The target was the ferredoxin component of the naphthalene 1,2-dioxygenase/salicylate 5-hydroxylase system from Planctomycetota.

Target sequence: MGEWVEVATVGECPPGTLLEAVVGESIVVVANVDGEFYALDGICAHQGGPLASGDLAGCTLTCPWHGWQYDIRTGRQLLSESICQTVYRARESGGTIQIEIPAPS

Starting minibinder sequence: SEEEEIAEEIKRKMKKFKEKVRRRLGDSRKARRLLLHIVLMFKKLLRFFRINSEDALEEARETLRNISSYLNEMIDEAEEEAEEEDDQ

Predicted structure:
Amino acid sequence: MGEWVEVATVGECPPGTLLEAVVGESIVVVANVDGEFYALDGICAHQGGPLASGDLAGCTLTCPWHGWQYDIRTGRQLLSESICQTVYRARESGGTIQIEIPAPS
Amino acid sequence: SEEEEIAEEIKRKMKKFKEKVRRRLGDSRKARRLLLHIVLMFKKLLRFFRINSEDALEEARETLRNISSYLNEMIDEAEEEAEEEDDQ
Repeated sequence: MGEWVEVATVGECPPGTLLEAVVGESIVVVANVDGEFYALDGICAHQGGPLASGDLAGCTLTCPWHGWQYDIRTGRQLLSESICQTVYRARESGGTIQIEIPAPS
Repeated sequence: SEEEEIAEEIKRKMKKFKEKVRRRLGDSRKARRLLLHIVLMFKKLLRFFRINSEDALEEARETLRNISSYLNEMIDEAEEEAEEEDDQ
């Protein structure tokens, strides 16, 4: 079982919003989609744009710099067959949002 | 070559921003968060450039400007917050 890190309270990420968190050595974007929390690598695979500063519409996350769009549930870029942001497990527990740190390799 | 020069410029700017964060913000929690942004953003840009090198020169320069603007804004905000703490 990986280690879960508290990154925010549920109230800090209302439905339809994004927040940015540090998890281990990574920057992570967290999204609340209708009460369900999702988390991706927060640094856009395109050229390093800050995804947490972008837009969330339903499950579509749009990078603020070049407009690349990702499915927040899977991390996949919507127009590519091969481009994918790393997905992190996210959960709500005890009024907090928690992200799982992957085990060190 | 021009490709080698751009890759070196990307690496040089990354080093420059890391040093700026350490100089302006020390070893604070905000500094550590900014250092992560710097490393991760510049790695993505460098990877993009290496994969797309022939068409990437102008995009790489534009993105360097975007990264620089973003990081300077974050550094300024973090520095302003640190100055407010010193006044207390």

All structures and outcomes described here were predicted by computation, and none was measured.

## Round 1: A60V

The binder mutation A60V gave a predicted gain and became the baseline, the design on which further mutations were built. Alanine at this position in helix 2 had no stable contact with the target, whereas valine just grazed target Q47. One turn away, binder T63 came to rest against target H66. The extra bulk may have improved the local fit.

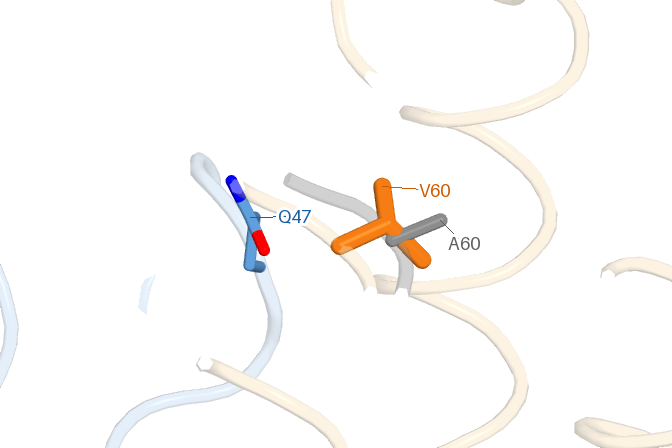
A60V beside target Q47, with the old side chain in gray, the new one in orange and the target in blue. Throughout, dashed lines are the polar contacts of just the one model drawn; some don't hold up in repeat predictions, and the text doesn't count them.

## Round 2: R33K and N66G

With R33K and N66G together, predicted binding was unchanged, and the baseline stayed. Lysine kept the salt bridge to target E20 and the contact with target V22, but lacked arginine's hydrogen bond to the E20 backbone. Glycine gave up asparagine's contact with target W65. Those lost interactions appeared dispensable in this combination.

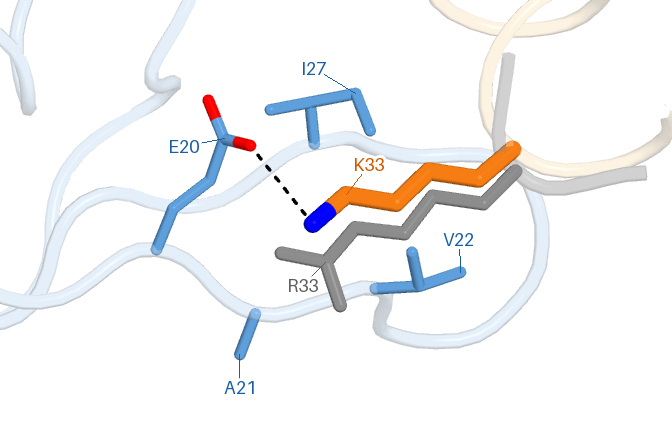
R33K with target E20, A21, V22 and I27.

## Round 3: L40Q and K44L

Pairing L40Q with K44L caused a large predicted loss, and both were discarded. Binder L40 had lain against target S26, I27 and I43, of which glutamine retained only I43. Binder K44 had formed a salt bridge with target D41 and a hydrogen bond to the I43 backbone. Leucine touched target I43 and G48, but its hydrocarbon side chain could make neither polar bond. That was a plausible cause, although neither mutation was tested alone.

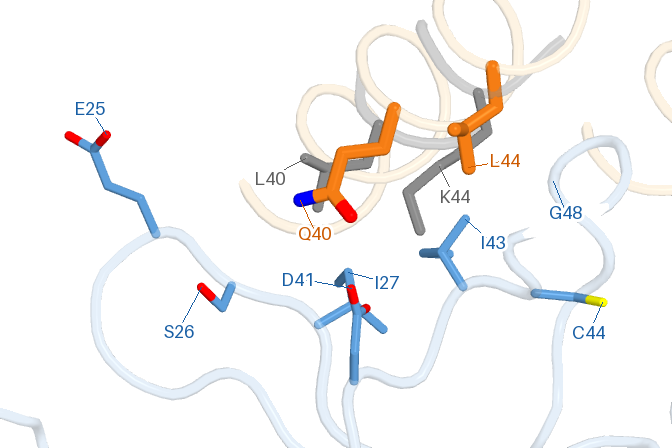
L40Q and K44L among target residues including S26, I27, D41, I43 and G48.

## Round 4: M41V and F48W

A design carrying M41V and F48W matched the baseline in silico and was not kept. Valine preserved methionine's contacts with target I43 and G48 but fell short of W65. Tryptophan, like phenylalanine, leaned on target H46 and Q47, and it also reached W68. The two effects may have cancelled, or both may have been small.

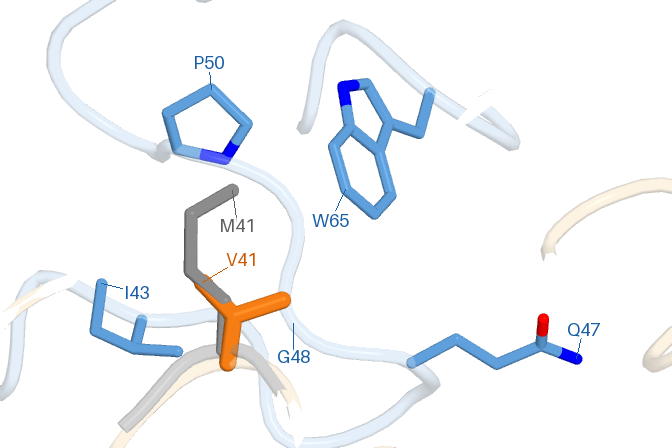
M41V facing target I43, Q47, G48, P50 and W65.

## Round 5: I67F

The I67F variant was predicted to bind more weakly, so isoleucine stayed. Both side chains touched target W65, but with phenylalanine present, neighboring binder N66 lost its own contact with that ring. Aromatic rings often associate well, yet here the larger, rigid group may have disturbed the fit around the tryptophan.

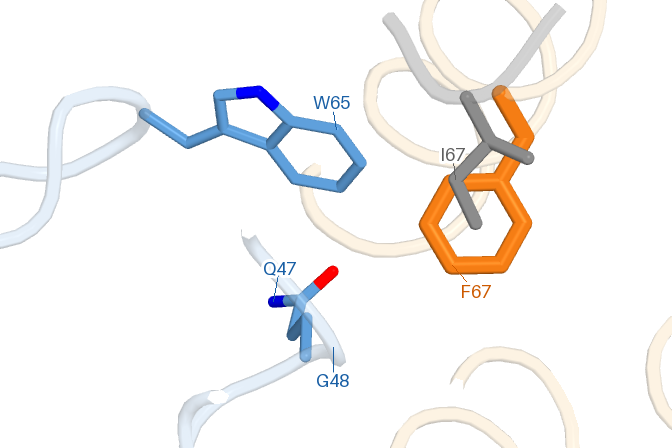
I67F near target Q47, G48 and W65.

## Round 6: N66K

Predicted binding improved with N66K, which joined A60V in the baseline. Lysine lay against target W65 as asparagine had, while binder E59 lost a hydrogen bond to target H46. The contacts alone did not explain the gain. One possibility was that lysine's long chain and positive charge better suited the electron-rich indole ring.

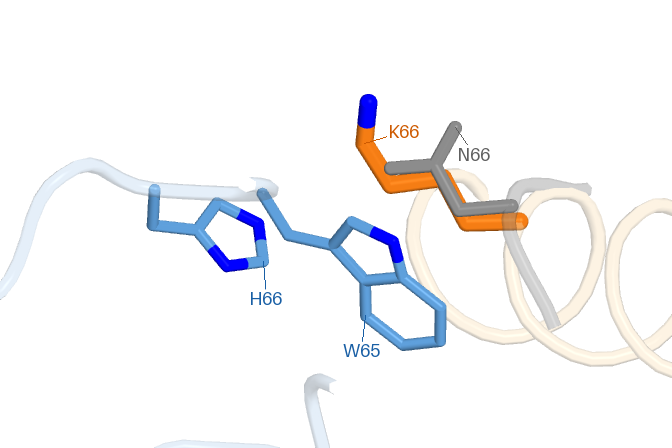
N66K alongside target W65 and H66.

## Round 7: E59D

E59D made no appreciable difference to predicted binding and was set aside. The shorter aspartate still hydrogen-bonded to target Q47, although it no longer nestled against that residue. Retaining the carboxylate's hydrogen bond may have been sufficient.

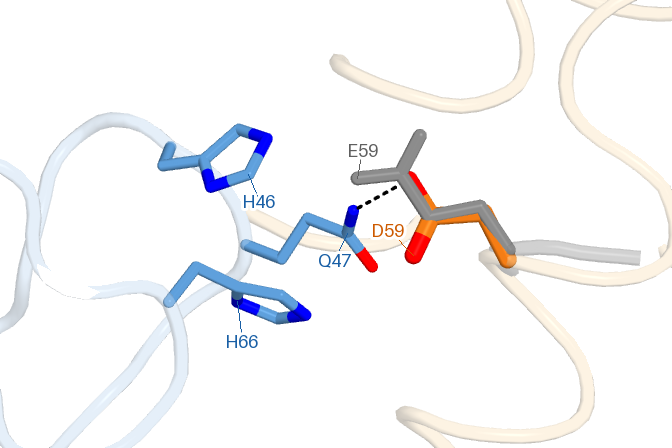
E59D with target H46, Q47 and H66.

## Round 8: L40V

By the model, the L40V variant was about as likely to bind as the baseline, which was retained. Valine lost leucine's contact with target S26 but still met I27 and I43. A smaller branched side chain apparently served these two nonpolar residues equally well.

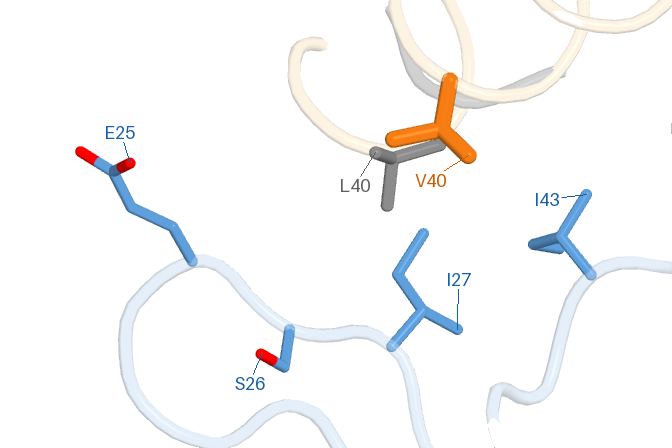
L40V opposite target E25, S26, I27 and I43.

## Round 9: L34V and E80A

The combination of L34V and E80A outperformed the baseline in silico, and both were carried forward. Neither position had a lasting target contact before or after. Elsewhere, binder K44 lost its hydrogen bond to the backbone of target I43 and settled against target I43, A45 and Q47. An indirect adjustment of helix 2 might have been responsible, but the gain could not be assigned to either mutation.

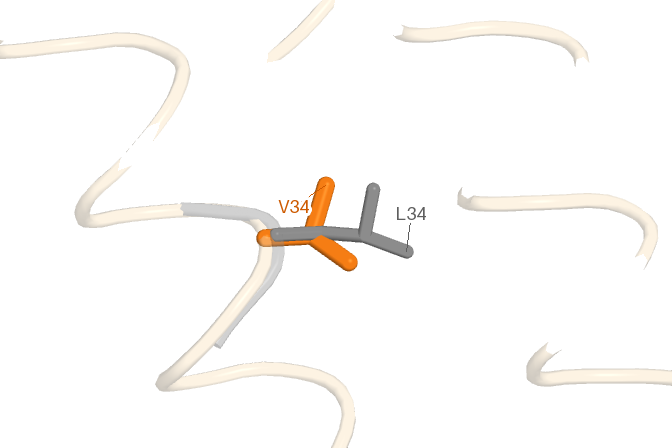
L34V, with no target residue close enough to be drawn.

## Round 10: E59D and R65G

Combining E59D with R65G produced neither a predicted gain nor a loss, and the baseline stood. Aspartate again gave up close packing with target Q47 while keeping the hydrogen bond, and this time added another to target H66. Binder position 65 did not engage the target as arginine or glycine. The extra hydrogen bond brought no evident benefit to the pair.

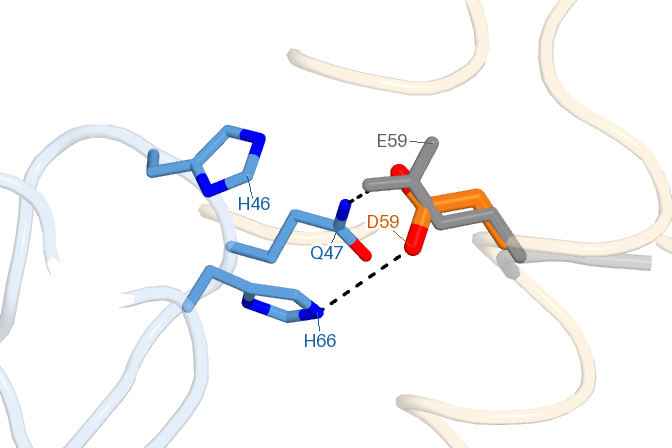
E59D near target H46, Q47 and H66.

## Round 11: L40A

L40A left predicted binding essentially unchanged and was not adopted. Alanine touched only target I43, abandoning S26 and I27, while binder K44 regained its hydrogen bond to the I43 backbone. Glutamine had shed the same contacts in round 3, so this tolerance pointed toward K44L as the likelier source of that loss, without proving it.

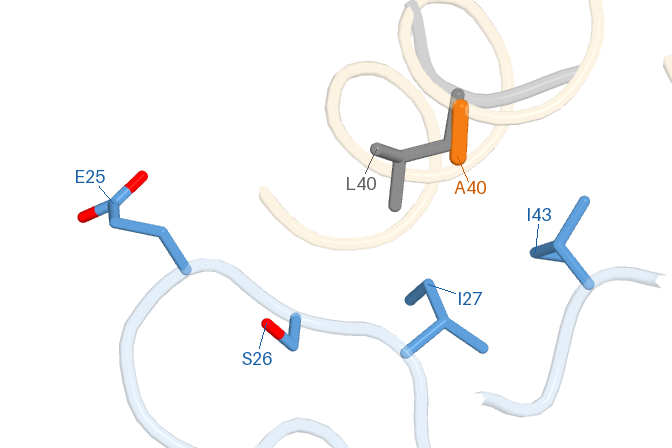
L40A with target E25, S26, I27 and I43.

## Round 12: R33M

The R33M variant performed on a par with the baseline in silico, and arginine was kept. Methionine maintained the contact with target V22 but, being uncharged, lost the salt bridge to target E20. That ion pair seemed to contribute little, as often happens where water competes for the charges.

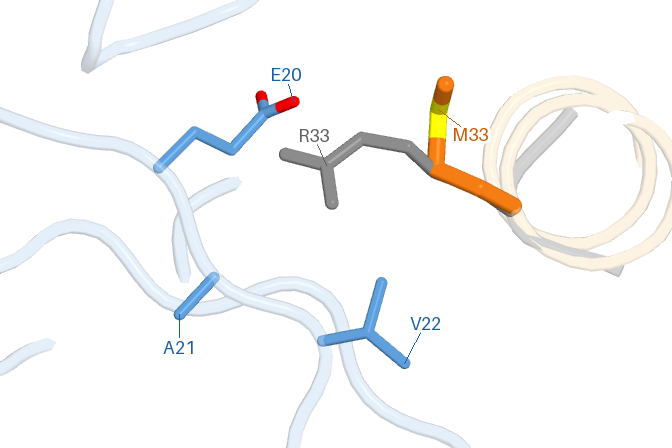
R33M beside target E20, A21 and V22.

## Round 13: L40K

Predicted binding held steady with L40K, leaving the baseline in place. Lysine kept the contact with target I43 and exchanged those with S26 and I27 for a hydrogen bond to the backbone of target E25. Binder position 40 thus appeared to tolerate charge as well as reduced size.

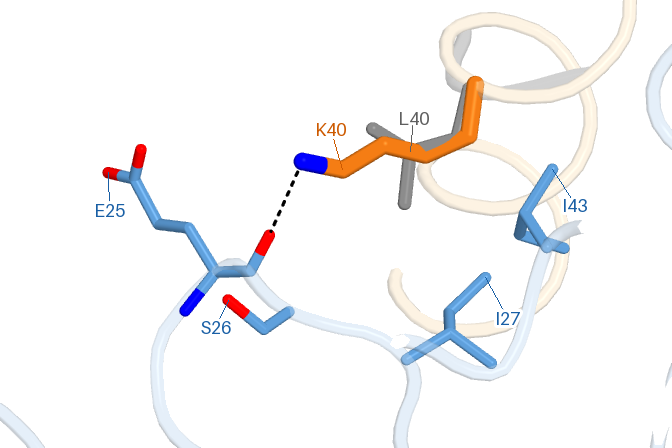
L40K facing target E25, S26, I27 and I43.

## Round 14: H37K

H37K reduced predicted binding and was dropped. Histidine had hydrogen-bonded to target E20 and rested on target I27, and lysine kept both partners, now forming a salt bridge with E20. Nearby contacts shifted, however: binder M41 traded target P50 for G48, and binder K44 traded its packing with target I43 and A45 for a backbone hydrogen bond. The compact histidine ring may have supported a better overall fit than the flexible lysine.

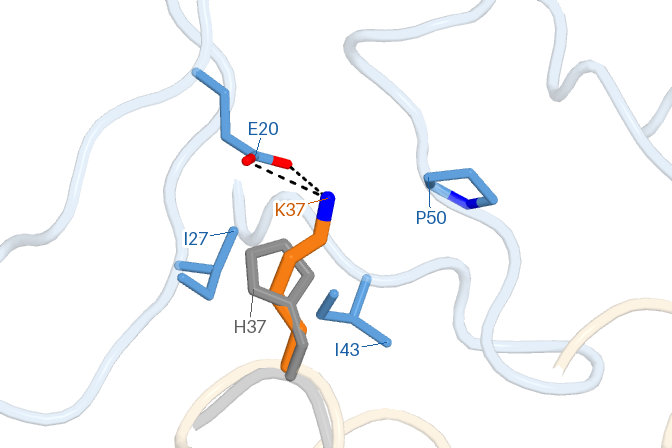
H37K among target E20, I27, I43 and P50.

## Round 15: E73G

The E73G variant was predicted to bind about as tightly as the baseline and was not retained. Neither residue made a persistent contact with the target, which probably explained the indifference, even though glycine tends to destabilize helices.

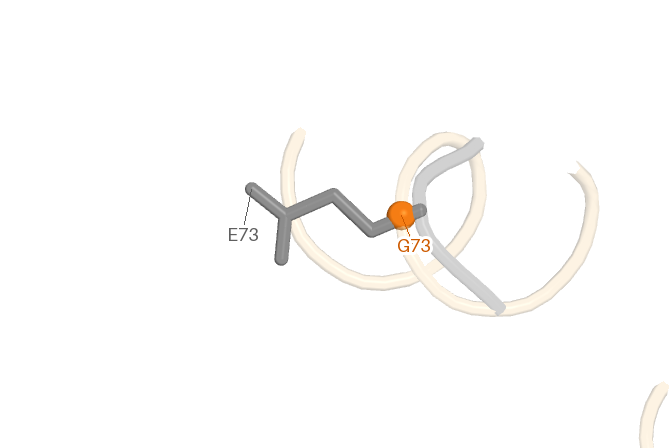
E73G, with no target residue near enough to show.

## Round 16: T63S and K66M

Together, T63S and K66M underperformed in silico, and the baseline was kept. Serine preserved threonine's hydrogen bonds to target Q47 and H66 but, lacking the methyl group, no longer fitted against W65 and H66. Methionine still touched target W65, though without lysine's charge. Binder M41 and K44 also lost some packing. The missing methyl, the missing charge or both could have accounted for the result.

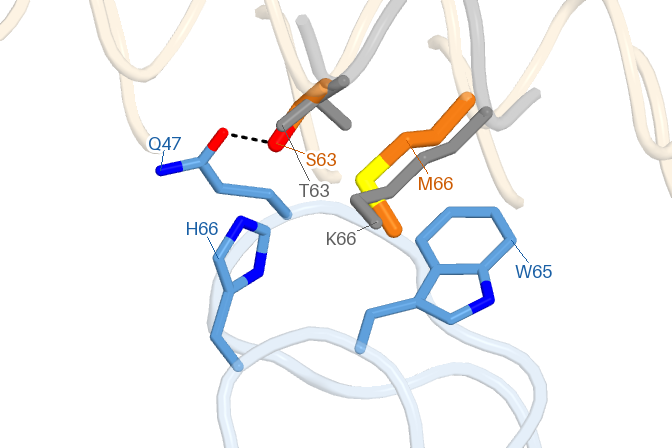
T63S and K66M with target Q47, W65 and H66.

## Round 17: L64A and D76E

L64A with D76E was neutral for predicted binding, and neither was carried forward. Both positions lacked stable target contacts before and after. Binder K44 lost its contact with target I43, and binder T63 its hydrogen bond to target H66, at no apparent cost.

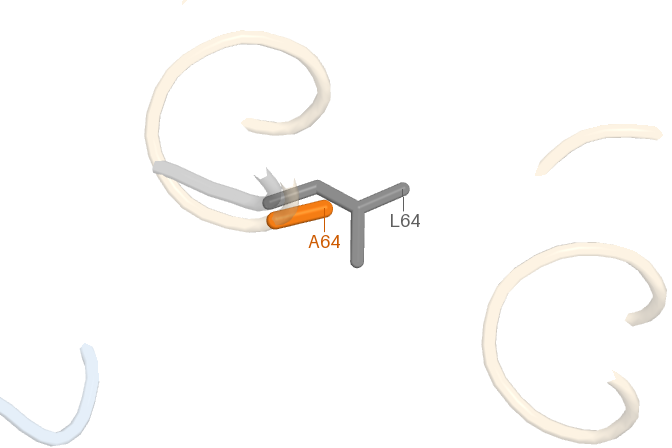
L64A, with no target residue within drawing range.

## The final design and what the predictions favored

The best design was the baseline from round 9, carrying L34V, A60V, N66K and E80A. It was predicted to bind far more tightly than the starting design, and its interface was modelled with confidence.

Final sequence: SEEEEIAEEIKRKMKKFKEKVRRRLGDSRKARRVLLHIVLMFKKLLRFFRINSEDALEEVRETLRKISSYLNEMIDEAEAEAEEEDDQ

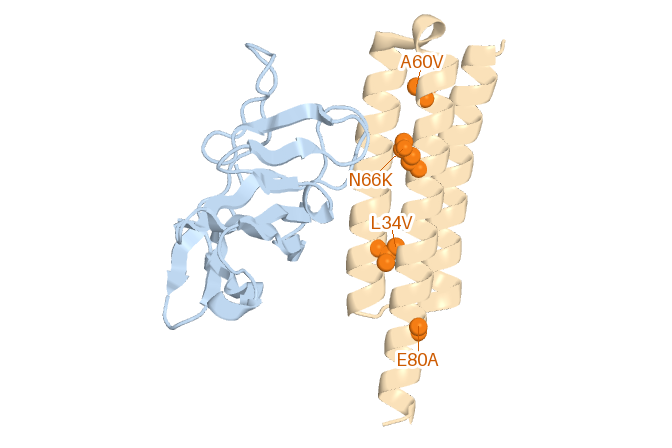
The final complex, with the target in pale blue, the binder in pale orange and the side chains changed from the start as orange spheres.

The predictions favored a helix fitted closely around target Q47 and W65. Binder T63 supplied both a hydroxyl and a methyl group there, while K66, I67 and Y70 lay against the tryptophan. Lysine was preferred to asparagine at 66, and isoleucine to phenylalanine at 67. Target Q47 was also met by binder L45, an aromatic residue at 48, either acidic residue at 59, and valine in preference to alanine at 60.

Toward the start of the helix, the model preferred histidine to lysine at 37, against target E20 and I27. Binder M41 provided nonpolar contact with target I43 and P50. Binder K44 appeared worth keeping, although in the final design it lay along target I43, A45, Q47 and G48 without its earlier polar bonds. Binder positions 33 and 40 accepted varied side chains, and V34 and A80 were favored as a pair without directly engaging the target.

The changes to avoid, by these predictions, were H37K, I67F, T63S combined with K66M and, above all, L40Q combined with K44L.